User: A lone tryptophan sits among the helix residues of this site, on an SCP domain-containing protein from malvids. What does a minibinder need there?

Target: MAFSKDIPSLVLFCLMGLALALPSRAQDFPQDYVNAHNAARAQVGVNPVKWDESIAAFARSYASQQIASCNLNLAGSSGNLSGADVVGLWVSEKADYDYNSNSCNAGKVCGHYTHVVWRNSVRIGCAKFRCNYGGTSIGCNYASPGNVVGVKPY

Starting binder: MLRFDSNEPYLYLTEDDDGDESVKIYVDSNDIDEEVLKNKFSNHLKFAKKEGIKVYFVAPDGTEKEVDL

Backbone model:
């Protein structure tokens, strides 16, 4: 039957079309976080991270226990902030980080960038969850742990 | 293990019903000094402007102030 034999091709065509039509929210897959981390890590010559689902599950469990950190006067729904944008906000801190002195410019924030490029943190898992009071929280777990005081990230 | 810098504000992400991207920066004082905060987060604000992400400073009392990027 010709239509029966064409179903796999039609399904593939629909999936490719669906992928092309997907909104920016689909840019929130594990690979989006991994790719964005690895772009920054490559710039400083450290090994890429790999996604670890058990670490991601821990991140989800931790996030659900942090109801106080979600106690915000915000209305919201599931959003369009991509994993690339999340990591990009963290990596933007590089501009104020001085590697030679392992320091952050006075009054600035650098701790998320140093975590992204932490050489020995080669497994990651990230979670996105809707807070009970509105808003969405996104965080990543790393193994091994990073940002050890007094230690350069790479 | 998730590692947040306990001495730095965490970036929380919120979403509008119409799908616009936004981010909340939680500060530790109800007296929001916008010029100090804009300097502290200048790289995040530059990135947010480039990517079309709205930014809010949020005080402990829940006061929100949209940042004019």
């Amino acid at each position: 039957m010709a239509f029966s034999k064409d179903i796999p091709s039609l399904v593939l065509f629909c999936l490719m079309g669906l992928a092309l039509a997907l909104p920016s929210r689909a840019q929130d897959f594990p690979q989006d976080y991994v790719n964005a981390h690895n772009a920054a890590r490559a710039q400083v010559g450290v090994n890429p991270v790999k996604w670890d689902e058990s670490i991601a599950a821990f991140a989800r469990s931790y996030a659900s226990q942090q109801i106080a950190s979600c106690n915000l006067n915000l209305a919201g729904s599931s959003g369009n902030l991509s994993g690339a944008d999340v990591v990009g906000l963290w990596v933007s801190e590089k501009a104020d980080y001085d590697y030679n002195s392992n320091s952050c410019n006075a009054g600035k924030v650098c701790g998320h960038y140093t975590h992204v490029v932490w050489r020995n943190s080669v497994r990651i898992g990230c979670a996105k969850f809707r807070c009970n009071y509105g808003g969405t929280s996104i965080g990543c777990n790393y193994a091994s742990p990073g940002n050890v005081v007094g230690v350069k990230p790479y | 293990m998730l590692r947040f810098d306990s001495n730095e504000p965490y970036l929380y992400l919120t979403e509008d019903d119409d799908g616009d991207e936004s981010v909340k920066i939680y500060v530790d004082s109800n007296d929001i000094d916008e010029e100090v905060l804009k300097n502290k987060f200048s790289n995040h604000l530059k990135f947010a402007k480039k990517e079309g992400i709205k930014v809010y400073f949020v005080a402990p009392d829940g006061t929100e102030k949209e940042v004019d990027l």

Reply: Every structure and outcome here reflects a computed view of the interface rather than a lab measurement. Replaced residues belong to the binder, and the partners they touch belong to the target.

User: Loop residue E8 only grazes target V109. Would dropping E8→D mean missing a better binder?

Reply: No, predicted binding is about the same, so the start remains the working design. The shorter acid brushes H112, probably trading one marginal contact for another.

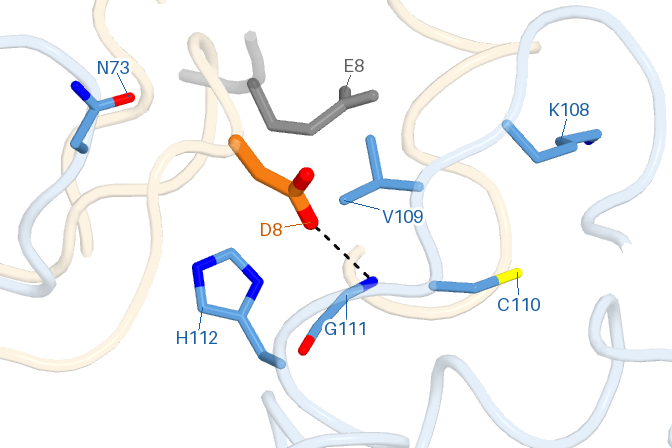
E8→D with target V109 and H112, showing the old side chain gray, the new orange and target residues blue. Throughout, dashed lines are the polar contacts of just the one model drawn; a bond that most other predictions lack is treated as absent in the text.

User: In the loops, L2 grazes C140, E8 grazes V109, and I53 rests on L81 and D85. Is complex formation favored by L2→E + E8→W + I53→L?

Reply: It is predicted to be strongly disfavored. No reliable pose emerges, so contacts cannot single out a cause.

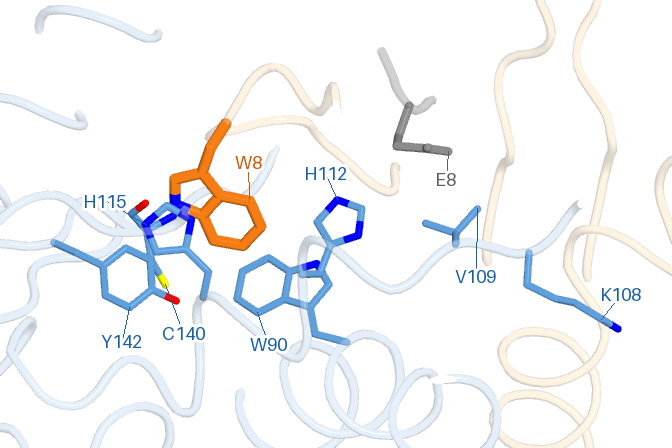
E8→W with target W90, V109 and H112.

User: Strand residue E15 hydrogen-bonds to S77 and G79 and salt-bridges K128. L11 skims L89 and W90, and K24 has no steady partner. Does L11→F + E15→I + K24→A improve binding?

Reply: No, predicted binding declines sharply. The binder shifts: I15 meets L81 and pairs backbones with T136, A24 grazes L74, and F11 holds nothing steadily. Losing E15's charge may contribute.

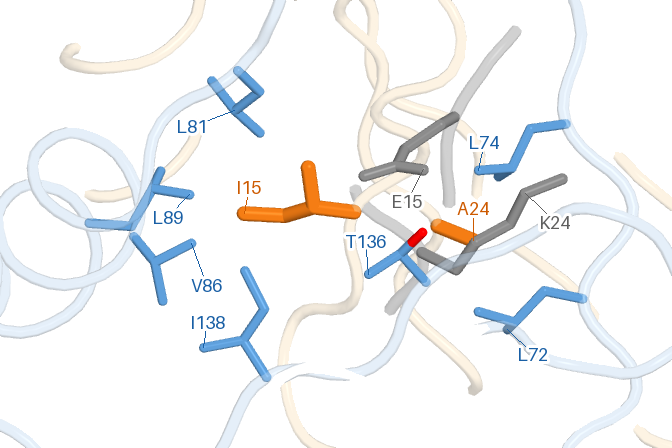
E15→I + K24→A with target L74, L81 and T136.

User: On the strands, Y12 touches S137, while E21 touches N80 and L81, bonds to S82 and lies near D85. Helix residue N39 hydrogen-bonds to K108. Would I miss anything by dropping Y12→F + E21→L + N39→D?

Reply: Yes, predicted binding is far better, and this becomes the working design. F12 adds F129, L21 lies against N80 and L81, and D39 salt-bridges K108. The pose shifts, bringing binder E8, P9 and L11 onto G111, V109 and L89 respectively, while binder I53 leaves L81. Aromatic packing, less repulsion from D85 and the new charge pair could all help.

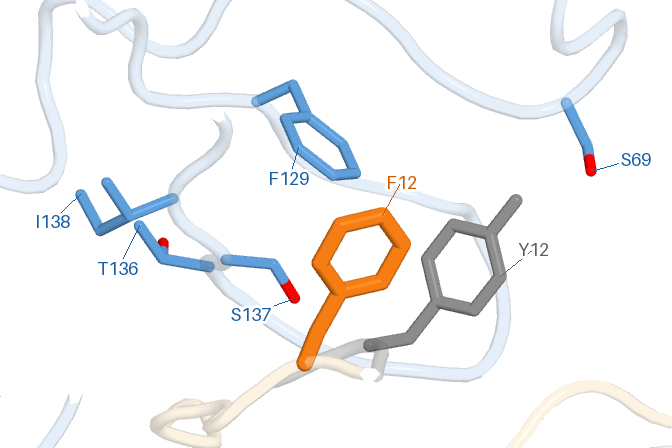
Y12→F with target F129 and S137.

User: Strand residue L13 now nestles against L81, D85 and V86. E15 hydrogen-bonds to S78, N80, L81 and T136, and loop residue D17 salt-bridges R130. Does L13→M + E15→R + D17→T favor the complex?

Reply: It heavily disfavors the modelled complex, leaving no dependable pose. Removing two acids with polar partners is a plausible cause, as is reshaping the leucine.

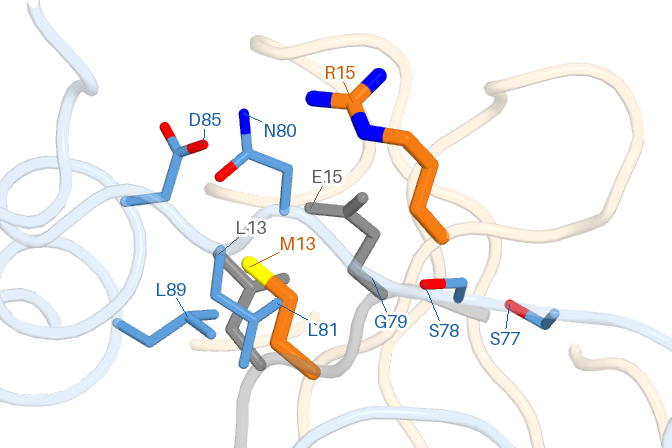
L13→M + E15→R with target S78, N80, L81 and D85.

User: Loop residue F4 sits against A59, Y62, A63 and F129, while D5 grazes Y62 and strand residue Y26 grazes C131. Does F4→A + D5→L + Y26→E improve on the working design?

Reply: No, computed binding is much weaker. In a shifted pose, A4 keeps only Y62, L5 skims H115, C140 and Y142, and E26 meets Y133. Binder L2 loses its backbone bond to C140. Alanine probably cannot fill the ring's space, though that replacement is not isolated.

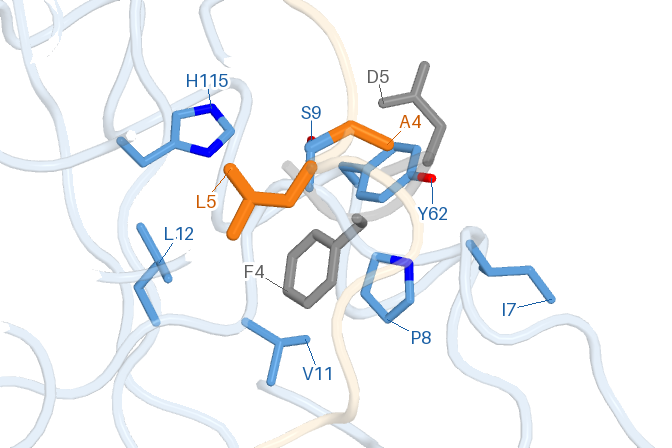
F4→A + D5→L with target Y62 and H115.

User: Helix residue H44 leans on L89 and hydrogen-bonds to E93. Is H44→Q worth keeping?

Reply: No, drop it; predicted binding falls steeply, without a trustworthy pose. Glutamine can also hydrogen-bond, so the contacts leave this unexplained.

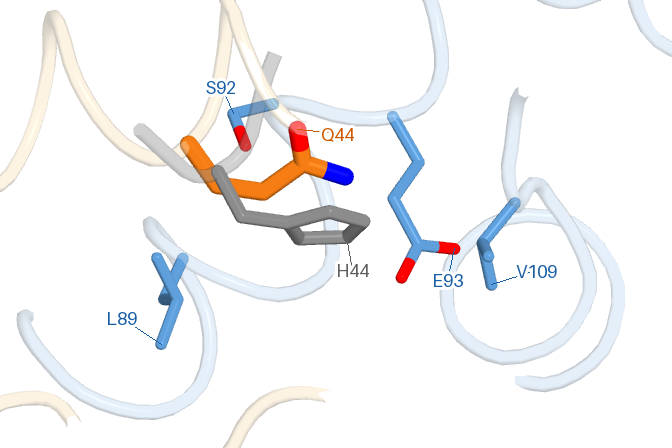
H44→Q with target L89 and E93.

User: L2 touches A59 and G139, F12 touches F129 and S137, and E15 holds the loop around N80. Is the complex favored by L2→K + F12→Y + E15→I?

Reply: It is strongly disfavored in the prediction, and its geometry is uncertain. Added polarity at packing positions may hurt, and isoleucine cannot make glutamate's side-chain hydrogen bonds.

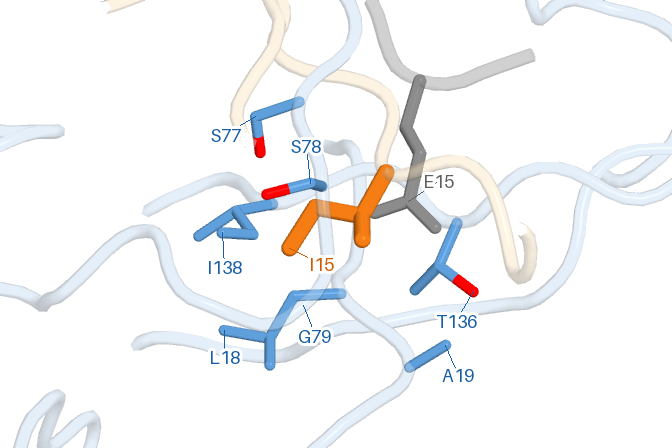
E15→I with target S78, G79 and T136.

User: At the binder's tip, M1 lies among W90, H112, H115 and Y142. D39 pairs with K108, and H44 with E93. Does M1→K + D39→S + H44→F bind better?

Reply: No, it is expected to bind far worse, and no clear pose forms. Putting charge in methionine's aromatic niche or losing the salt bridge could matter, as could the bulkier F44.

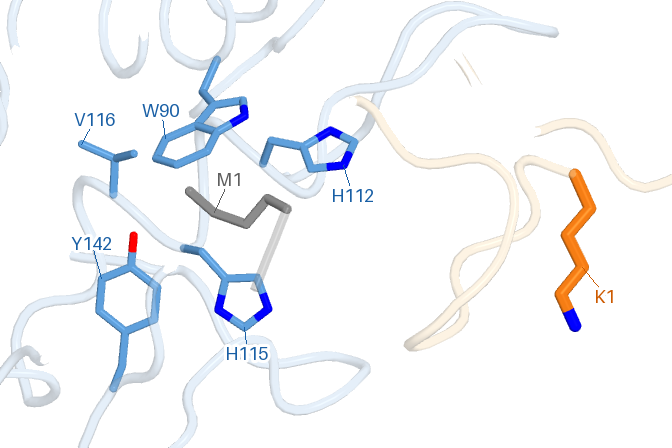
M1→K with target W90, H112, H115 and Y142.

User: Helix residue K40 rests on V109. Would skipping K40→R cost me a better binder?

Reply: No, predicted binding is similar, so K40 stays. Arginine also rests on V109, presumably because both side chains offer a hydrocarbon stem.

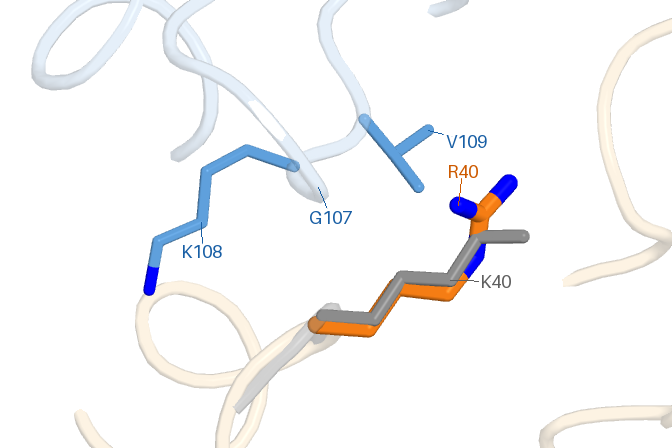
K40→R with target G107, K108 and V109.

User: E8 touches G111 and H112, F12 touches F129 and S137, and K40 touches V109. Does E8→N + F12→M + K40→R favor association?

Reply: Modelled association is greatly disfavored. N8 has no steady partner, M12 keeps both neighbors, and R40 adds G107, but the binder shifts and loses its L2 bond to C140. Since K40→R alone is neutral, suspicion falls on the other two replacements or the combination.

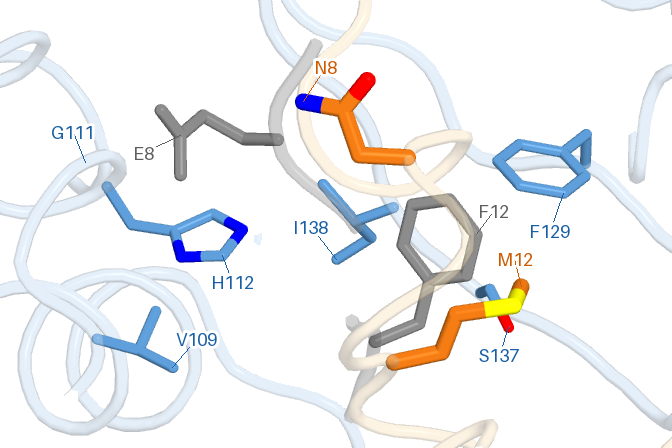
E8→N + F12→M with target G111, H112, F129 and S137.

User: Loop residue R3 lies against H115 and P145, F4 against Y62 and its neighbors, and E15 against N80 and L81. Is binding improved by R3→Y + F4→V + E15→Q?

Reply: No, predicted binding drops greatly, with no credible placement. A smaller side chain at binder position 4 or a neutral one at 15 may be responsible, but this step cannot separate the three.

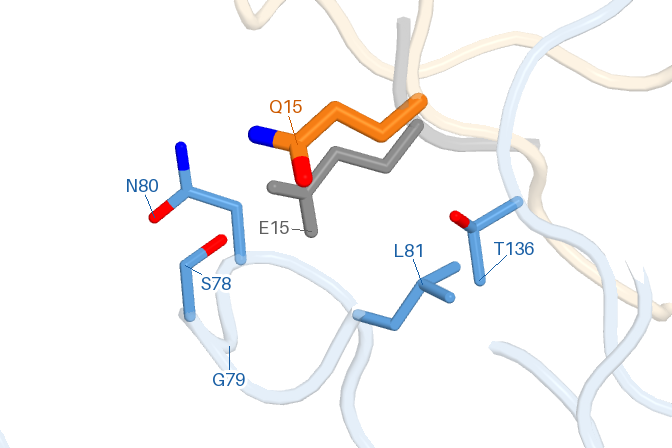
E15→Q with target S78, N80 and L81.

User: Along the first strand, L11 touches L89 and H112, L13 touches L81, D85 and V86, and T14 hydrogen-bonds to S137. Should L11→Y + L13→I + T14→D stay on the panel?

Reply: No, it is predicted to bind much worse, and no pose is convincing. The changes in bulk, branching and charge may spoil the strand's fit.

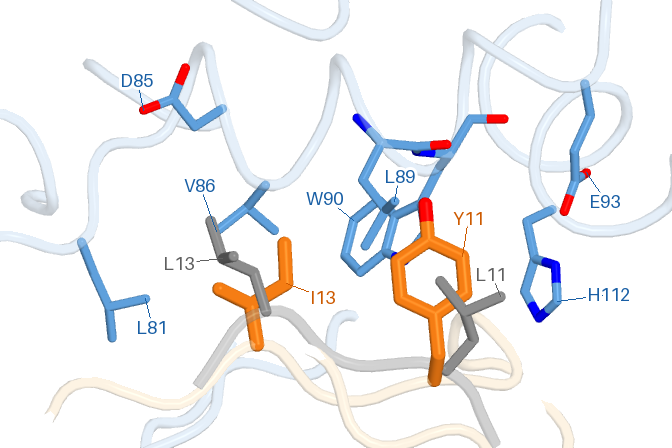
L11→Y + L13→I with target L81, V86, L89 and H112.

User: Is complex formation favored by L13→I alone, where leucine meets L81, D85 and V86?

Reply: It is sharply disfavored in the prediction. I13 retains only L81, the pose moves, and binder L2 loses its bond to C140. Both side chains are hydrophobic, so branching next to the backbone probably fits poorly here. That could suffice to explain the previous step.

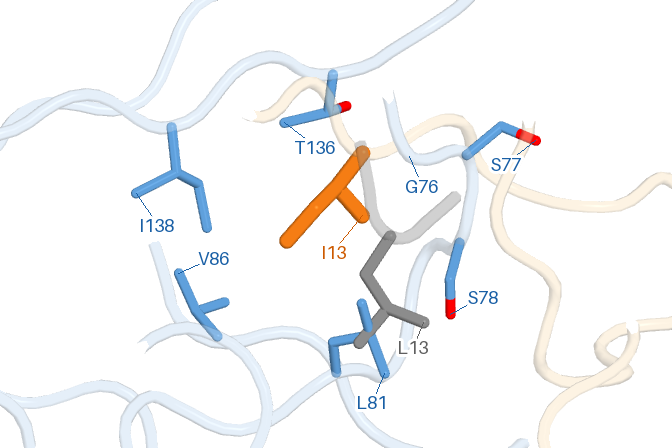
L13→I with target L81, V86 and I138.

User: H44 contacts L89 and E93. Does H44→S improve binding?

Reply: No, computed binding is on a par, and H44 stays. Serine just brushes L89 and S92, while binder P9 gains H112 and binder L11 gains W90, perhaps compensating. The E93 bond thus seems dispensable, and its loss would not explain glutamine's result.

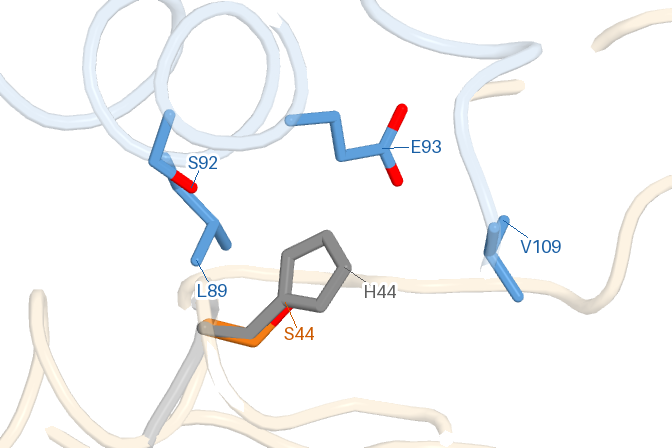
H44→S with target L89, S92 and E93.

User: On the second strand, L21 covers N80 and L81. Would I miss a better binder without L21→Q?

Reply: No, drop it; expected binding is far weaker. Q21 keeps only L81. Binder F4 gains a backbone bond to N141, but L2 loses its C140 bond and R3 leaves H115. A nonpolar side chain beside L81 may help seat the whole binder.

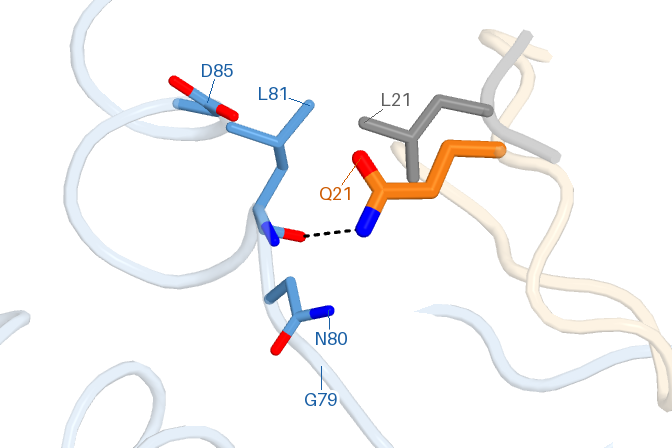
L21→Q with target N80, L81 and D85.

User: Strand residue L11 sits against L89 and H112. Does L11→V favor the complex?

Reply: Yes, it is predicted to be favored, and this becomes the working design. V11 keeps both partners and adds a backbone hydrogen bond to W90, while binder E15 gains a bond to G79. Valine is smaller and suits strands, which may let the backbone settle closer.

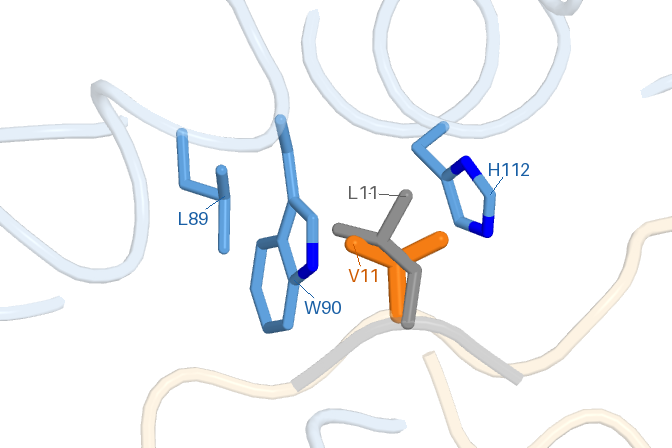
L11→V with target L89, W90 and H112.

User: Which design comes out best, and what does this target want?

Reply: The best carries L11→V + Y12→F + E21→L + N39→D. Its modelled interface is confident, and it is predicted to bind far better than the start.

Final binder: MLRFDSNEPYVFLTEDDDGDLSVKIYVDSNDIDEEVLKDKFSNHLKFAKKEGIKVYFVAPDGTEKEVDL

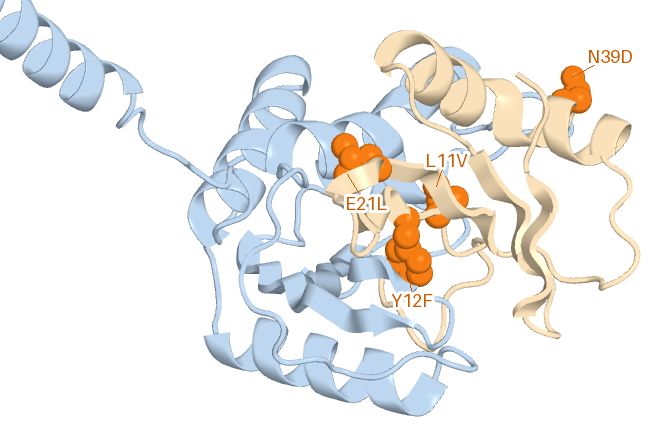
The final complex, with the target pale blue, the binder pale orange and side chains that differ from the start as orange spheres.

The predictions favor closely fitting nonpolar side chains on the binder's strands: valine at 11 against L89 and H112, leucine at 13 against L81 and V86, and leucine at 21 beside L81. With evidence only from combined replacements, they also favor F12 against F129, E15 bonding to the loop around N80, D39 opposite K108, and hydrophobic M1, L2 and F4 against the target's aromatic residues.

Binder position 40 tolerates arginine and 44 tolerates serine. The predictions argue against isoleucine at 13 and glutamine at 21 or 44, and they suggest preserving the backbone bond between binder L2 and target C140.